Interviewer: The target is an AsnC family transcriptional regulator from Paenibacillaceae: MQIRMLHDRPYITLDSIDRKIIDELSINARLSYTELGKEVGLSRVAVQLRINALMEHGVIEQFTIAVNPDKAGLYIPAFFDVSVDPKHLDQVAEQLKSHIFITHLFQLTGSSKLHMHGQFEDMKEMEHYIRTKLYVLPGVLNVESQIIVNSYKNRMGIRPLIPDEERL

The starting nanobody, numbered sequentially, is: DVQLVESGGGLVQAGGSLGLSCAASGTIFRNTTFGWYRQAPGKQREMVATSYGDGDTEYADSAKGRFTISRDNAKNTVYLQMNSLKPEDTAVYYCNYLGYDPSGRSHGYWGQGTQVTVSS

In silico complex, binder last:
């Protein structure tokens, strides 16, 4: 891993070993350093040093789990487009960050909109949230929502760093 | 596309009663949710009462026991009967419809509001 400066901001250059470690851990984060070492051609200690550096510099943010919300009783996955008065955008976003139903919150390019994902036990809970928590926020102009009826792919975090044509 | 028109607002003395109505026109789907909101000058908009499509109702604590939401689905009209009115109930009252378009996307529709003023 190398740290460089671009436009007066540091950025990190990952070597091929760093990329492979990240790709392997993105599939199975429970791999031992010894098992990773076999995959990347390094000793256990060398792998540990690389992972520690990736964590120290924030390339690896955390180790966590992926849970299927439907099997955890959260049957209604939805996303929302929230149109916001531009002078209130930061205030609205700060309020939305605290809402337990919301798992992702983004500002998009273009018009003054926030895009967010929510998870609910049923439709009544989702509508109650819209009516009592969104419609009352100062600066919220419009709320649109859509329920995800099928999830065909849900890759957490990052796409593969090693292109398919380099694998084999 | 949905349009909402509120009526029935006005001036009333404390302890009095007032009935609001909201007529909806345009593309209305069955089993939809209507609600009443209010906003006093300088205050945040607040939910007052909700009529869910399944027949359930919900009220803000400030409205329980005094206000009654009802609906006539044949007329696409929702009502708010307000009894035992207090000066704190003074606000612009808005009708709201939470609707779904043919693609399944939800939208909020709002009327322009009707003024309710409760004098002491």
């Amino acid at each position: 891993m190398q740290i460089r400066m671009l436009h007066d901001r540091p950025y990190i250059t990952l070597d091929s070993i760093d990329r492979k470690i990240i790709d392997e851990l993105s599939i199975n984060a429970r791999l031992s350093y010894t098992e990773l070492g076999k995959e990347v051609g390094l000793s256990r200690v060398a792998v540990q040093l690389r992972i520690n550096a990736l964590m120290e510099h924030g390339v690896i943010e955390q180790f966590t789990i992926a849970v299927n919300p439907d099997k955890a009783g959260l049957y209604i996955p939805a996303f929302f487009d929230v149109s916001v008065d531009p002078k209130h955008l930061d205030q609205v976003a700060e309020q939305l960050k605290s809402h337990i139903f919301i798992t992702h919150l983004f500002q998009l390019t273009g018009s003054s909109k926030l895009h967010m994902h929510g998870q609910f036990e049923d439709m009544k809970e989702m509508e109650h949230y819209i009516r009592t928590k969104l419609y009352v926020l100062p600066g919220v102009l419009n709320v649109e929502s859509q329920i995800i009826v099928n999830s065909y792919k849900n890759r957490m975090g990052i796409r593969p760093l090693i292109p398919d044509e380099e694998r084999l | 596309d949905v349009q909402l028109v509120e009526s029935g607002g006005g001036l009333v003395q404390a302890g009095g009663s007032l009935g609001l109505s909201c007529a909806a026109s345009g593309t209305i789907f069955r089993n939809t949710t209507f609600g009443w909101y209010r906003q006093a000058p300088g205050k945040q908009r607040e939910m007052v009462a909700t009529s869910y499509g399944d027949g359930d109702t919900e009220y803000a604590d400030s409205a329980k026991g005094r206000f009654t939401i009802s609906r006539d689905n044949a007329k696409n009209t929702v009502y708010l009967q307000m009894n035992s009115l207090k000066p704190e109930d003074t606000a612009v009252y808005y009708c709201n419809y939470l609707g779904y378009d043919p693609s399944g996307r939800s939208h909020g529709y709002w009327g322009q509001g009707t003024q309710v003023t409760v004098s002491s």

Designer: All structures and binding effects here are computed estimates that would need experimental confirmation.

Interviewer: The binder's CDR2 residue Glu58 hydrogen-bonds to target His128. Would Glu58 to Gln hurt binding?

Designer: No, the prediction shows no real effect. Gln keeps that bond, so the charge seems dispensable. The starting design remains the current lead.

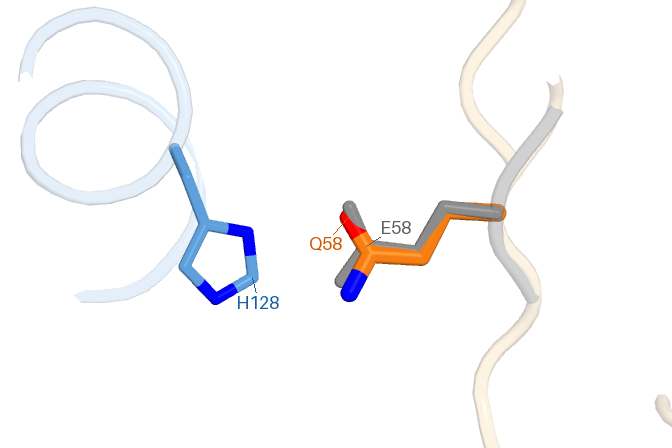
Glu58 to Gln beside target His128, with the old side chain gray, the new one orange and target residues blue. Throughout, dashed lines are the polar contacts of just the one model drawn; the discussion ignores those that don't recur across predictions.

Interviewer: In CDR3, Gly104 grazes target Ser145, while His107 grazes target Val143 and Glu144. What follows from Gly104 to Leu plus His107 to Phe?

Designer: Decline, as predicted. Phe107 rests against target Glu144, but Leu104 makes little contact, and binder Arg105 loses its salt bridge to target Asp81. Greasy side chains may suit this polar stretch poorly.

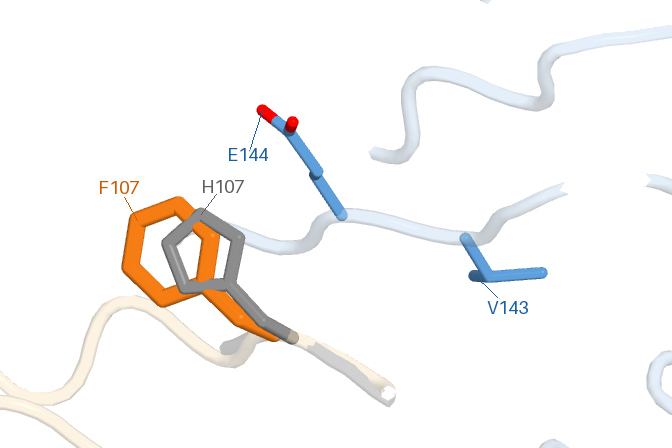
His107 to Phe, with target Val143 and Glu144.

Interviewer: Binder Tyr52 lies against target Lys124 and Leu98 against target Glu127. Binder Tyr100 touches target Met123 and hydrogen-bonds to Glu127. Would a mutant with Tyr52 to Gly, Leu98 to Phe and Tyr100 to Trp outcompete the current lead?

Designer: Yes, it is predicted to, and it becomes the current lead. Gly52 gives up its contact, but Phe98 adds target Ile130, and Trp100 adds target Met126 and Ile147 while keeping the hydrogen bond. The larger rings probably cover this hydrophobic patch better, though no replacement can be credited alone.

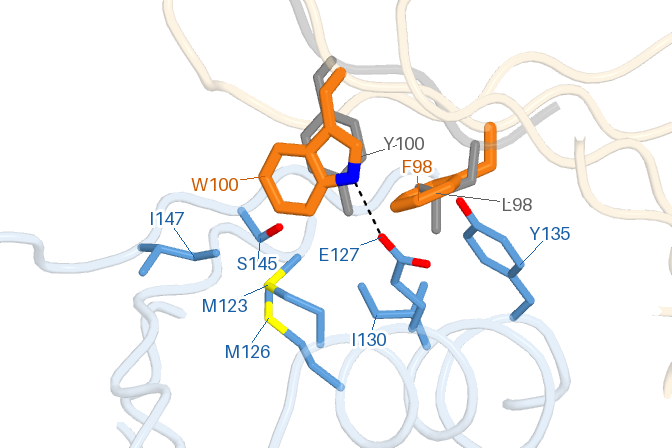
Tyr100 to Trp and Leu98 to Phe, with target Met123, Met126, Glu127, Ile130 and Ile147.

Interviewer: The binder's CDR1 residue Thr33 now brushes target Arg131. Binder Gly104 skims target Ser145 and Gln146, and Gly108 skims target Tyr135, Asn142 and Val143. Would Thr33 to Ile, Gly104 to Leu and Gly108 to Lys bind better or worse?

Designer: Far worse, by prediction. No reliable binding arrangement emerges, so contacts cannot explain it. Replacing two glycines might crowd or stiffen CDR3.

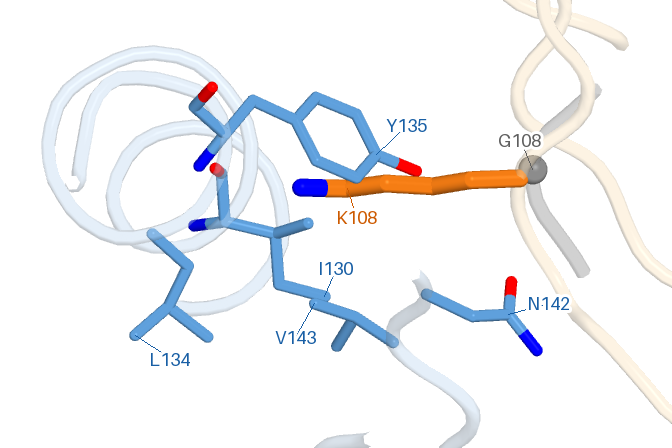
Gly108 to Lys laid onto the earlier design's pose, with target Tyr135, Asn142 and Val143.

Interviewer: Binder Ser106 pairs backbone to backbone with target Ser145 and makes further hydrogen bonds to it. Is Ser106 to His worse than the current lead?

Designer: Yes, it is predicted to be much worse, and its placement becomes uncertain. A ring probably cannot fit where serine's small hydroxyl meets the target strand.

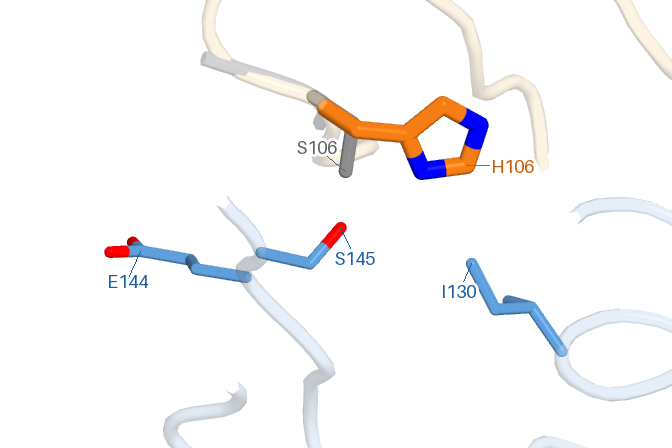
Ser106 to His, with target Ile130, Glu144 and Ser145.

Interviewer: Binder Asp56 just reaches target Lys124, Phe98 sits against target Glu127 and Ile130, and Gly108 skims target Tyr135, Asn142 and Val143. Any benefit from Asp56 to Asn, Phe98 to Met and Gly108 to His?

Designer: None. Together they are a large predicted liability. Met98 adds target Arg131, and His108 touches target Ile130 and Val143 and hydrogen-bonds to Tyr135. However, Asn56 has no lasting contact, binder Trp100 loses target Ile147, and binder Tyr37 loses target Val136. Bulk at 108 may displace other contacts, but the cause is not isolated.

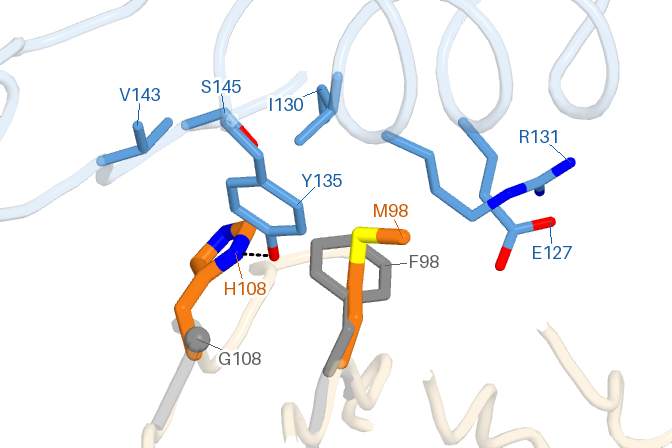
Gly108 to His and Phe98 to Met, with target Glu127, Ile130, Arg131, Tyr135 and Val143.

Interviewer: In CDR2, Thr50 leans on target Arg131. Would Thr50 to Ser weaken the grip?

Designer: No, little change is expected. Ser50 hardly reaches the arginine, but binder Thr33 now settles against it, perhaps compensating. Thr50 stays.

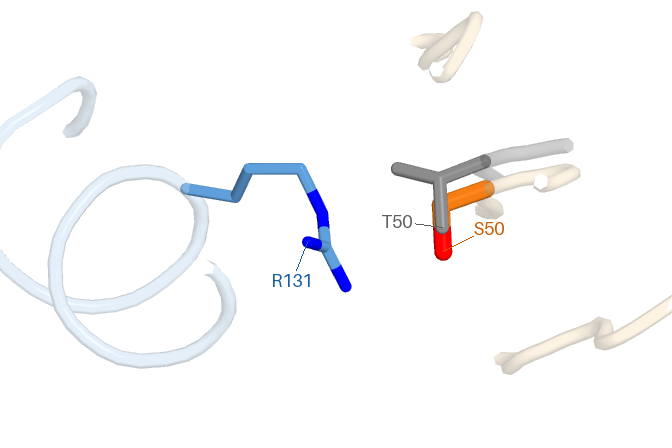
Thr50 to Ser, with target Arg131.

Interviewer: Binder Asn96 touches target Tyr135, and Phe98 touches target Glu127 and Ile130. Binder Arg105 forms a salt bridge with target Glu144 and a hydrogen bond with Gln146. What comes of Asn96 to Trp, Phe98 to Ile and Arg105 to His?

Designer: Nothing, roughly, in predicted binding. Trp96 spans target Arg131 and Tyr135, Ile98 shifts to Tyr135, and His105 hydrogen-bonds to target Glu144. Gains and losses may cancel, and the current lead stands.

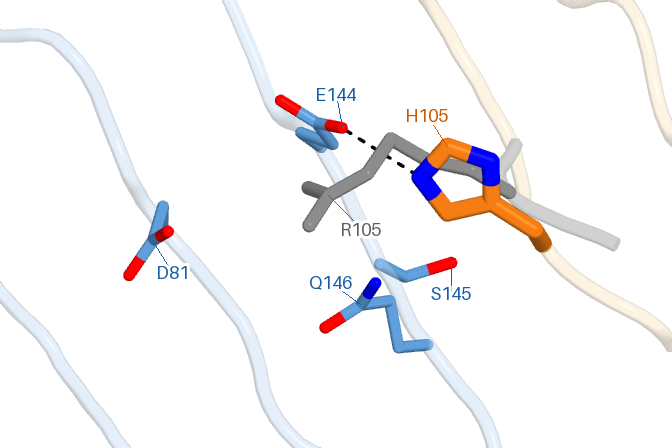
Arg105 to His, with target Asp81, Glu144 and Gln146.

Interviewer: Would Ser106 to Tyr, replacing the binder serine bonded to target Ser145, outcompete the current lead?

Designer: No, it is predicted to lose badly, with no trustworthy placement. Tyrosine keeps a hydroxyl, but probably holds it too far out to reproduce serine's bonds.

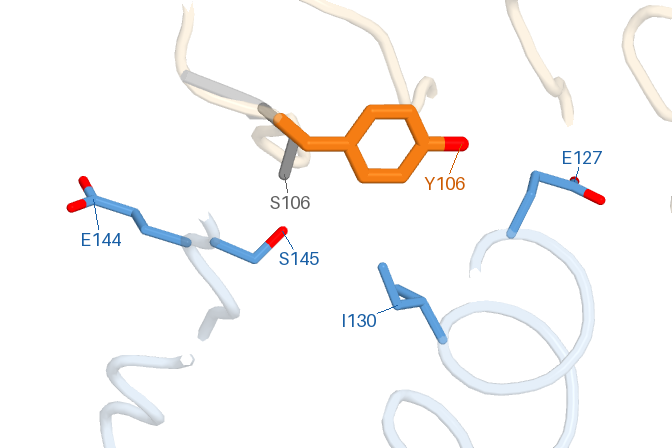
Ser106 to Tyr, with target Glu127, Ile130, Glu144 and Ser145.

Interviewer: Binder Phe34 has no persistent target contact, Phe98 meets target Glu127 and Ile130, and His107 grazes target Val143 and Glu144. Would Phe34 to Val, Phe98 to Leu and His107 to Lys bind better or worse?

Designer: Worse, in the model. Lys107 gains a salt bridge to target Glu144, Leu98 keeps both neighbors, and Val34 stays out of contact, but binder Trp100 loses its hydrogen bond to target Glu127. Removing two rings may loosen the packing.

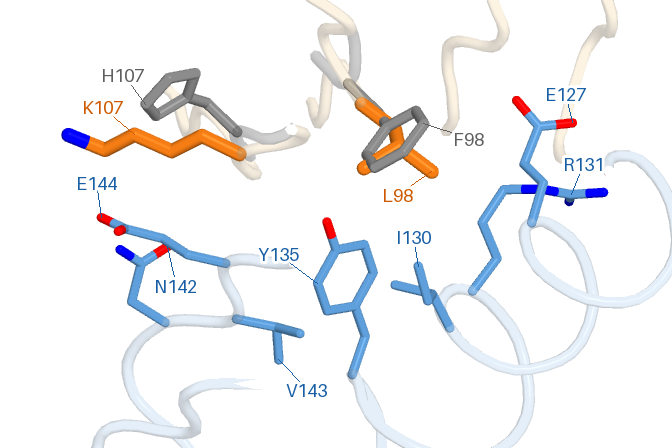
Phe98 to Leu and His107 to Lys, with target Glu127, Ile130 and Glu144.

Interviewer: Is Ser106 to Arg, at the binder position paired with target Ser145, worse than the current lead?

Designer: Yes, far worse by prediction, with no dependable binding arrangement. His, Tyr and Arg differ chemically but are all large, suggesting that space is the limit.

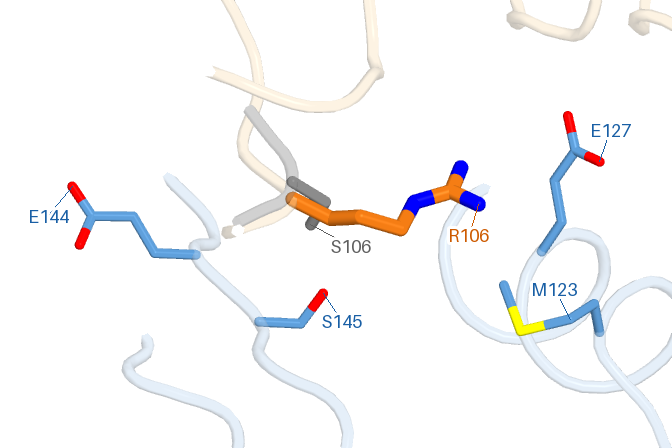
Ser106 to Arg, with target Met123, Glu127, Glu144 and Ser145.

Interviewer: Binder Thr33 only brushes target Arg131. Any benefit from Thr33 to Ser?

Designer: Yes, a predicted benefit, making this the current lead. Ser33 hydrogen-bonds to target Glu127. The framework contacts shift too: binder Arg45 bonds to the backbone of target Tyr135 and Val140, while binder Tyr37 and Gln44 lose backbone bonds. Threonine reaches Glu127 in some designs as well, so shedding its methyl may simply let the surfaces settle better.

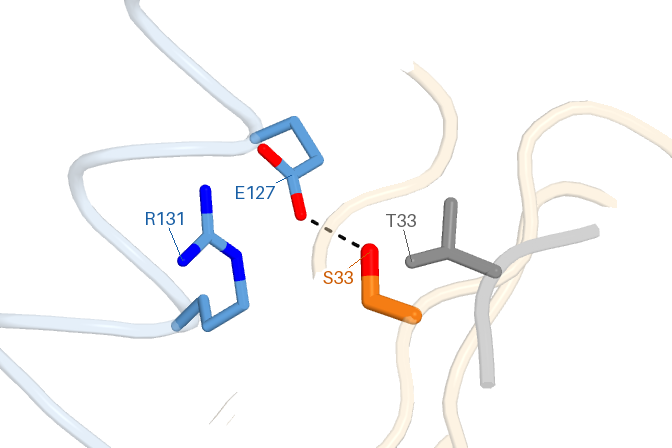
Thr33 to Ser, with target Glu127 and Arg131.

Interviewer: Binder His107 lightly touches target Val143. Would His107 to Arg hurt binding?

Designer: No, it is predicted to be about neutral, so His107 stays. Arg107 forms a salt bridge with target Glu144, and binder Gly108 pairs with the backbone of target Val143, but binder Ser106 loses one bond to target Ser145. The trade may be even.

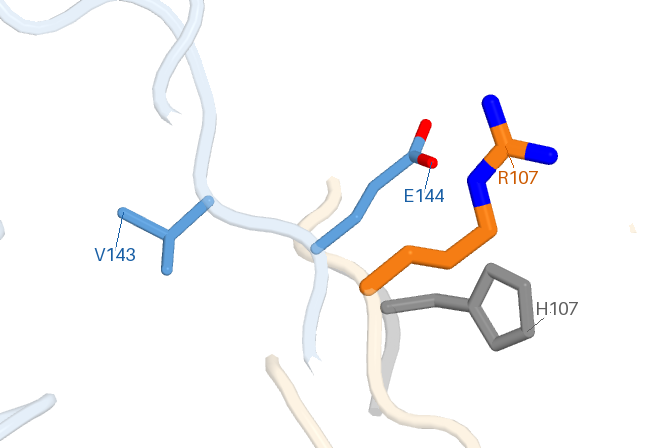
His107 to Arg, with target Val143 and Glu144.

Interviewer: Binder Phe34 now grazes target Arg131, and Glu58 rests on target Thr132. Give me a verdict on Phe34 to Tyr plus Glu58 to Val.

Designer: Improvement, as computed, and this mutant becomes the current lead. Both new side chains touch target Arg131 only lightly, Val58 also skimming Thr132. Binder Arg45 adds a bond to the backbone of target Leu137, while binder Gln44 loses one to target His88. These small shifts do not clearly explain the gain.

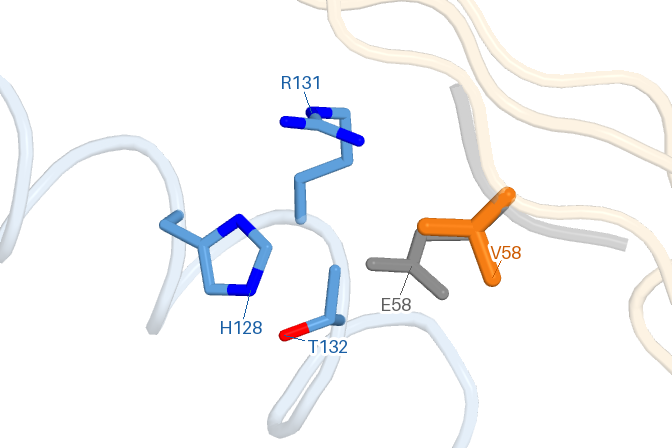
Glu58 to Val, with target His128, Arg131 and Thr132.

Interviewer: Binder Asp56 now hydrogen-bonds to target His128 and forms a salt bridge with Arg131. Binder Phe98 contacts target Glu127, Ile130, Arg131 and Tyr135. Would Asp56 to Gln with Phe98 to Leu outcompete the current lead?

Designer: No, it is expected to lose by a wide margin. Gln56 bonds to target Lys124 instead, and Leu98 retains only target Ile130. Losing the charge pair, the ring's broad coverage, or both probably accounts for it.

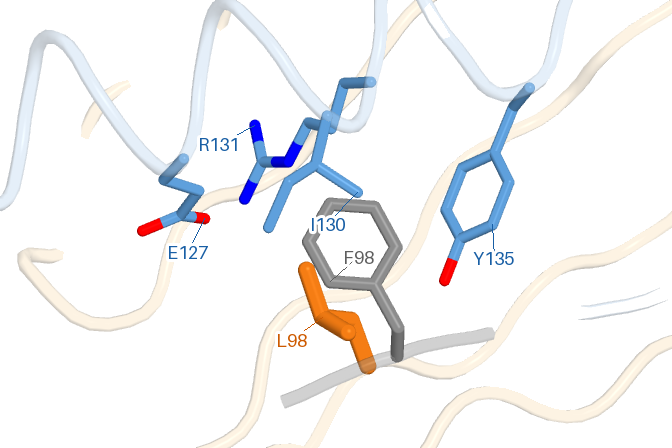
Phe98 to Leu, with target Glu127, Ile130, Arg131 and Tyr135.

Interviewer: Which design comes out best overall?

Designer: The one carrying Thr33 to Ser, Phe34 to Tyr, Tyr52 to Gly, Glu58 to Val, Leu98 to Phe and Tyr100 to Trp. It is predicted to bind far better than the start, with a confidently modelled interface.

Its sequence is: DVQLVESGGGLVQAGGSLGLSCAASGTIFRNTSYGWYRQAPGKQREMVATSGGDGDTVYADSAKGRFTISRDNAKNTVYLQMNSLKPEDTAVYYCNYFGWDPSGRSHGYWGQGTQVTVSS

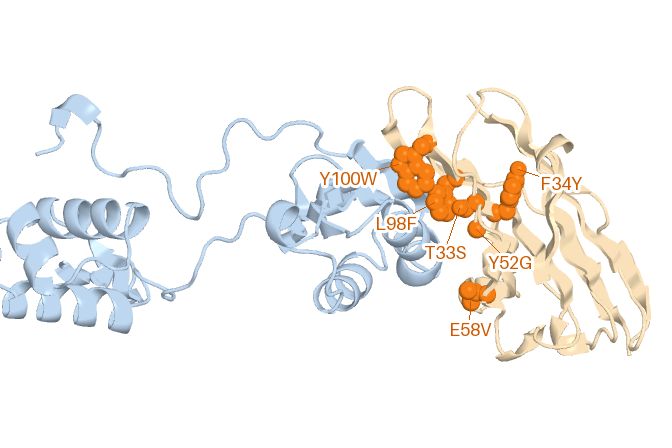
The whole final complex, with the target pale blue, the binder pale orange and side chains that differ from the start as orange spheres.

Interviewer: What does this target want from a binder?

Designer: The predictions favor aromatic rings at binder positions 98 and 100, covering the target helix around Met123, Met126 and Ile130, although those rings were only tested alongside other replacements. Around them, they favor a small hydroxyl at 33 for target Glu127, and acidic residues at 54 and 56 for target Lys124 and Arg131. The framework contributes too, with binder Tyr37 and Trp110 against target Tyr135, and binder Arg45 bonding to the nearby loop's backbone.

Above all, they favor keeping binder Ser106 against target Ser145 and avoiding bulk there. Binder Gly104 and Gly108 look safest left alone, since every mutant enlarging either is predicted to bind worse. An extra salt bridge from binder position 107 to target Glu144 brings no predicted gain.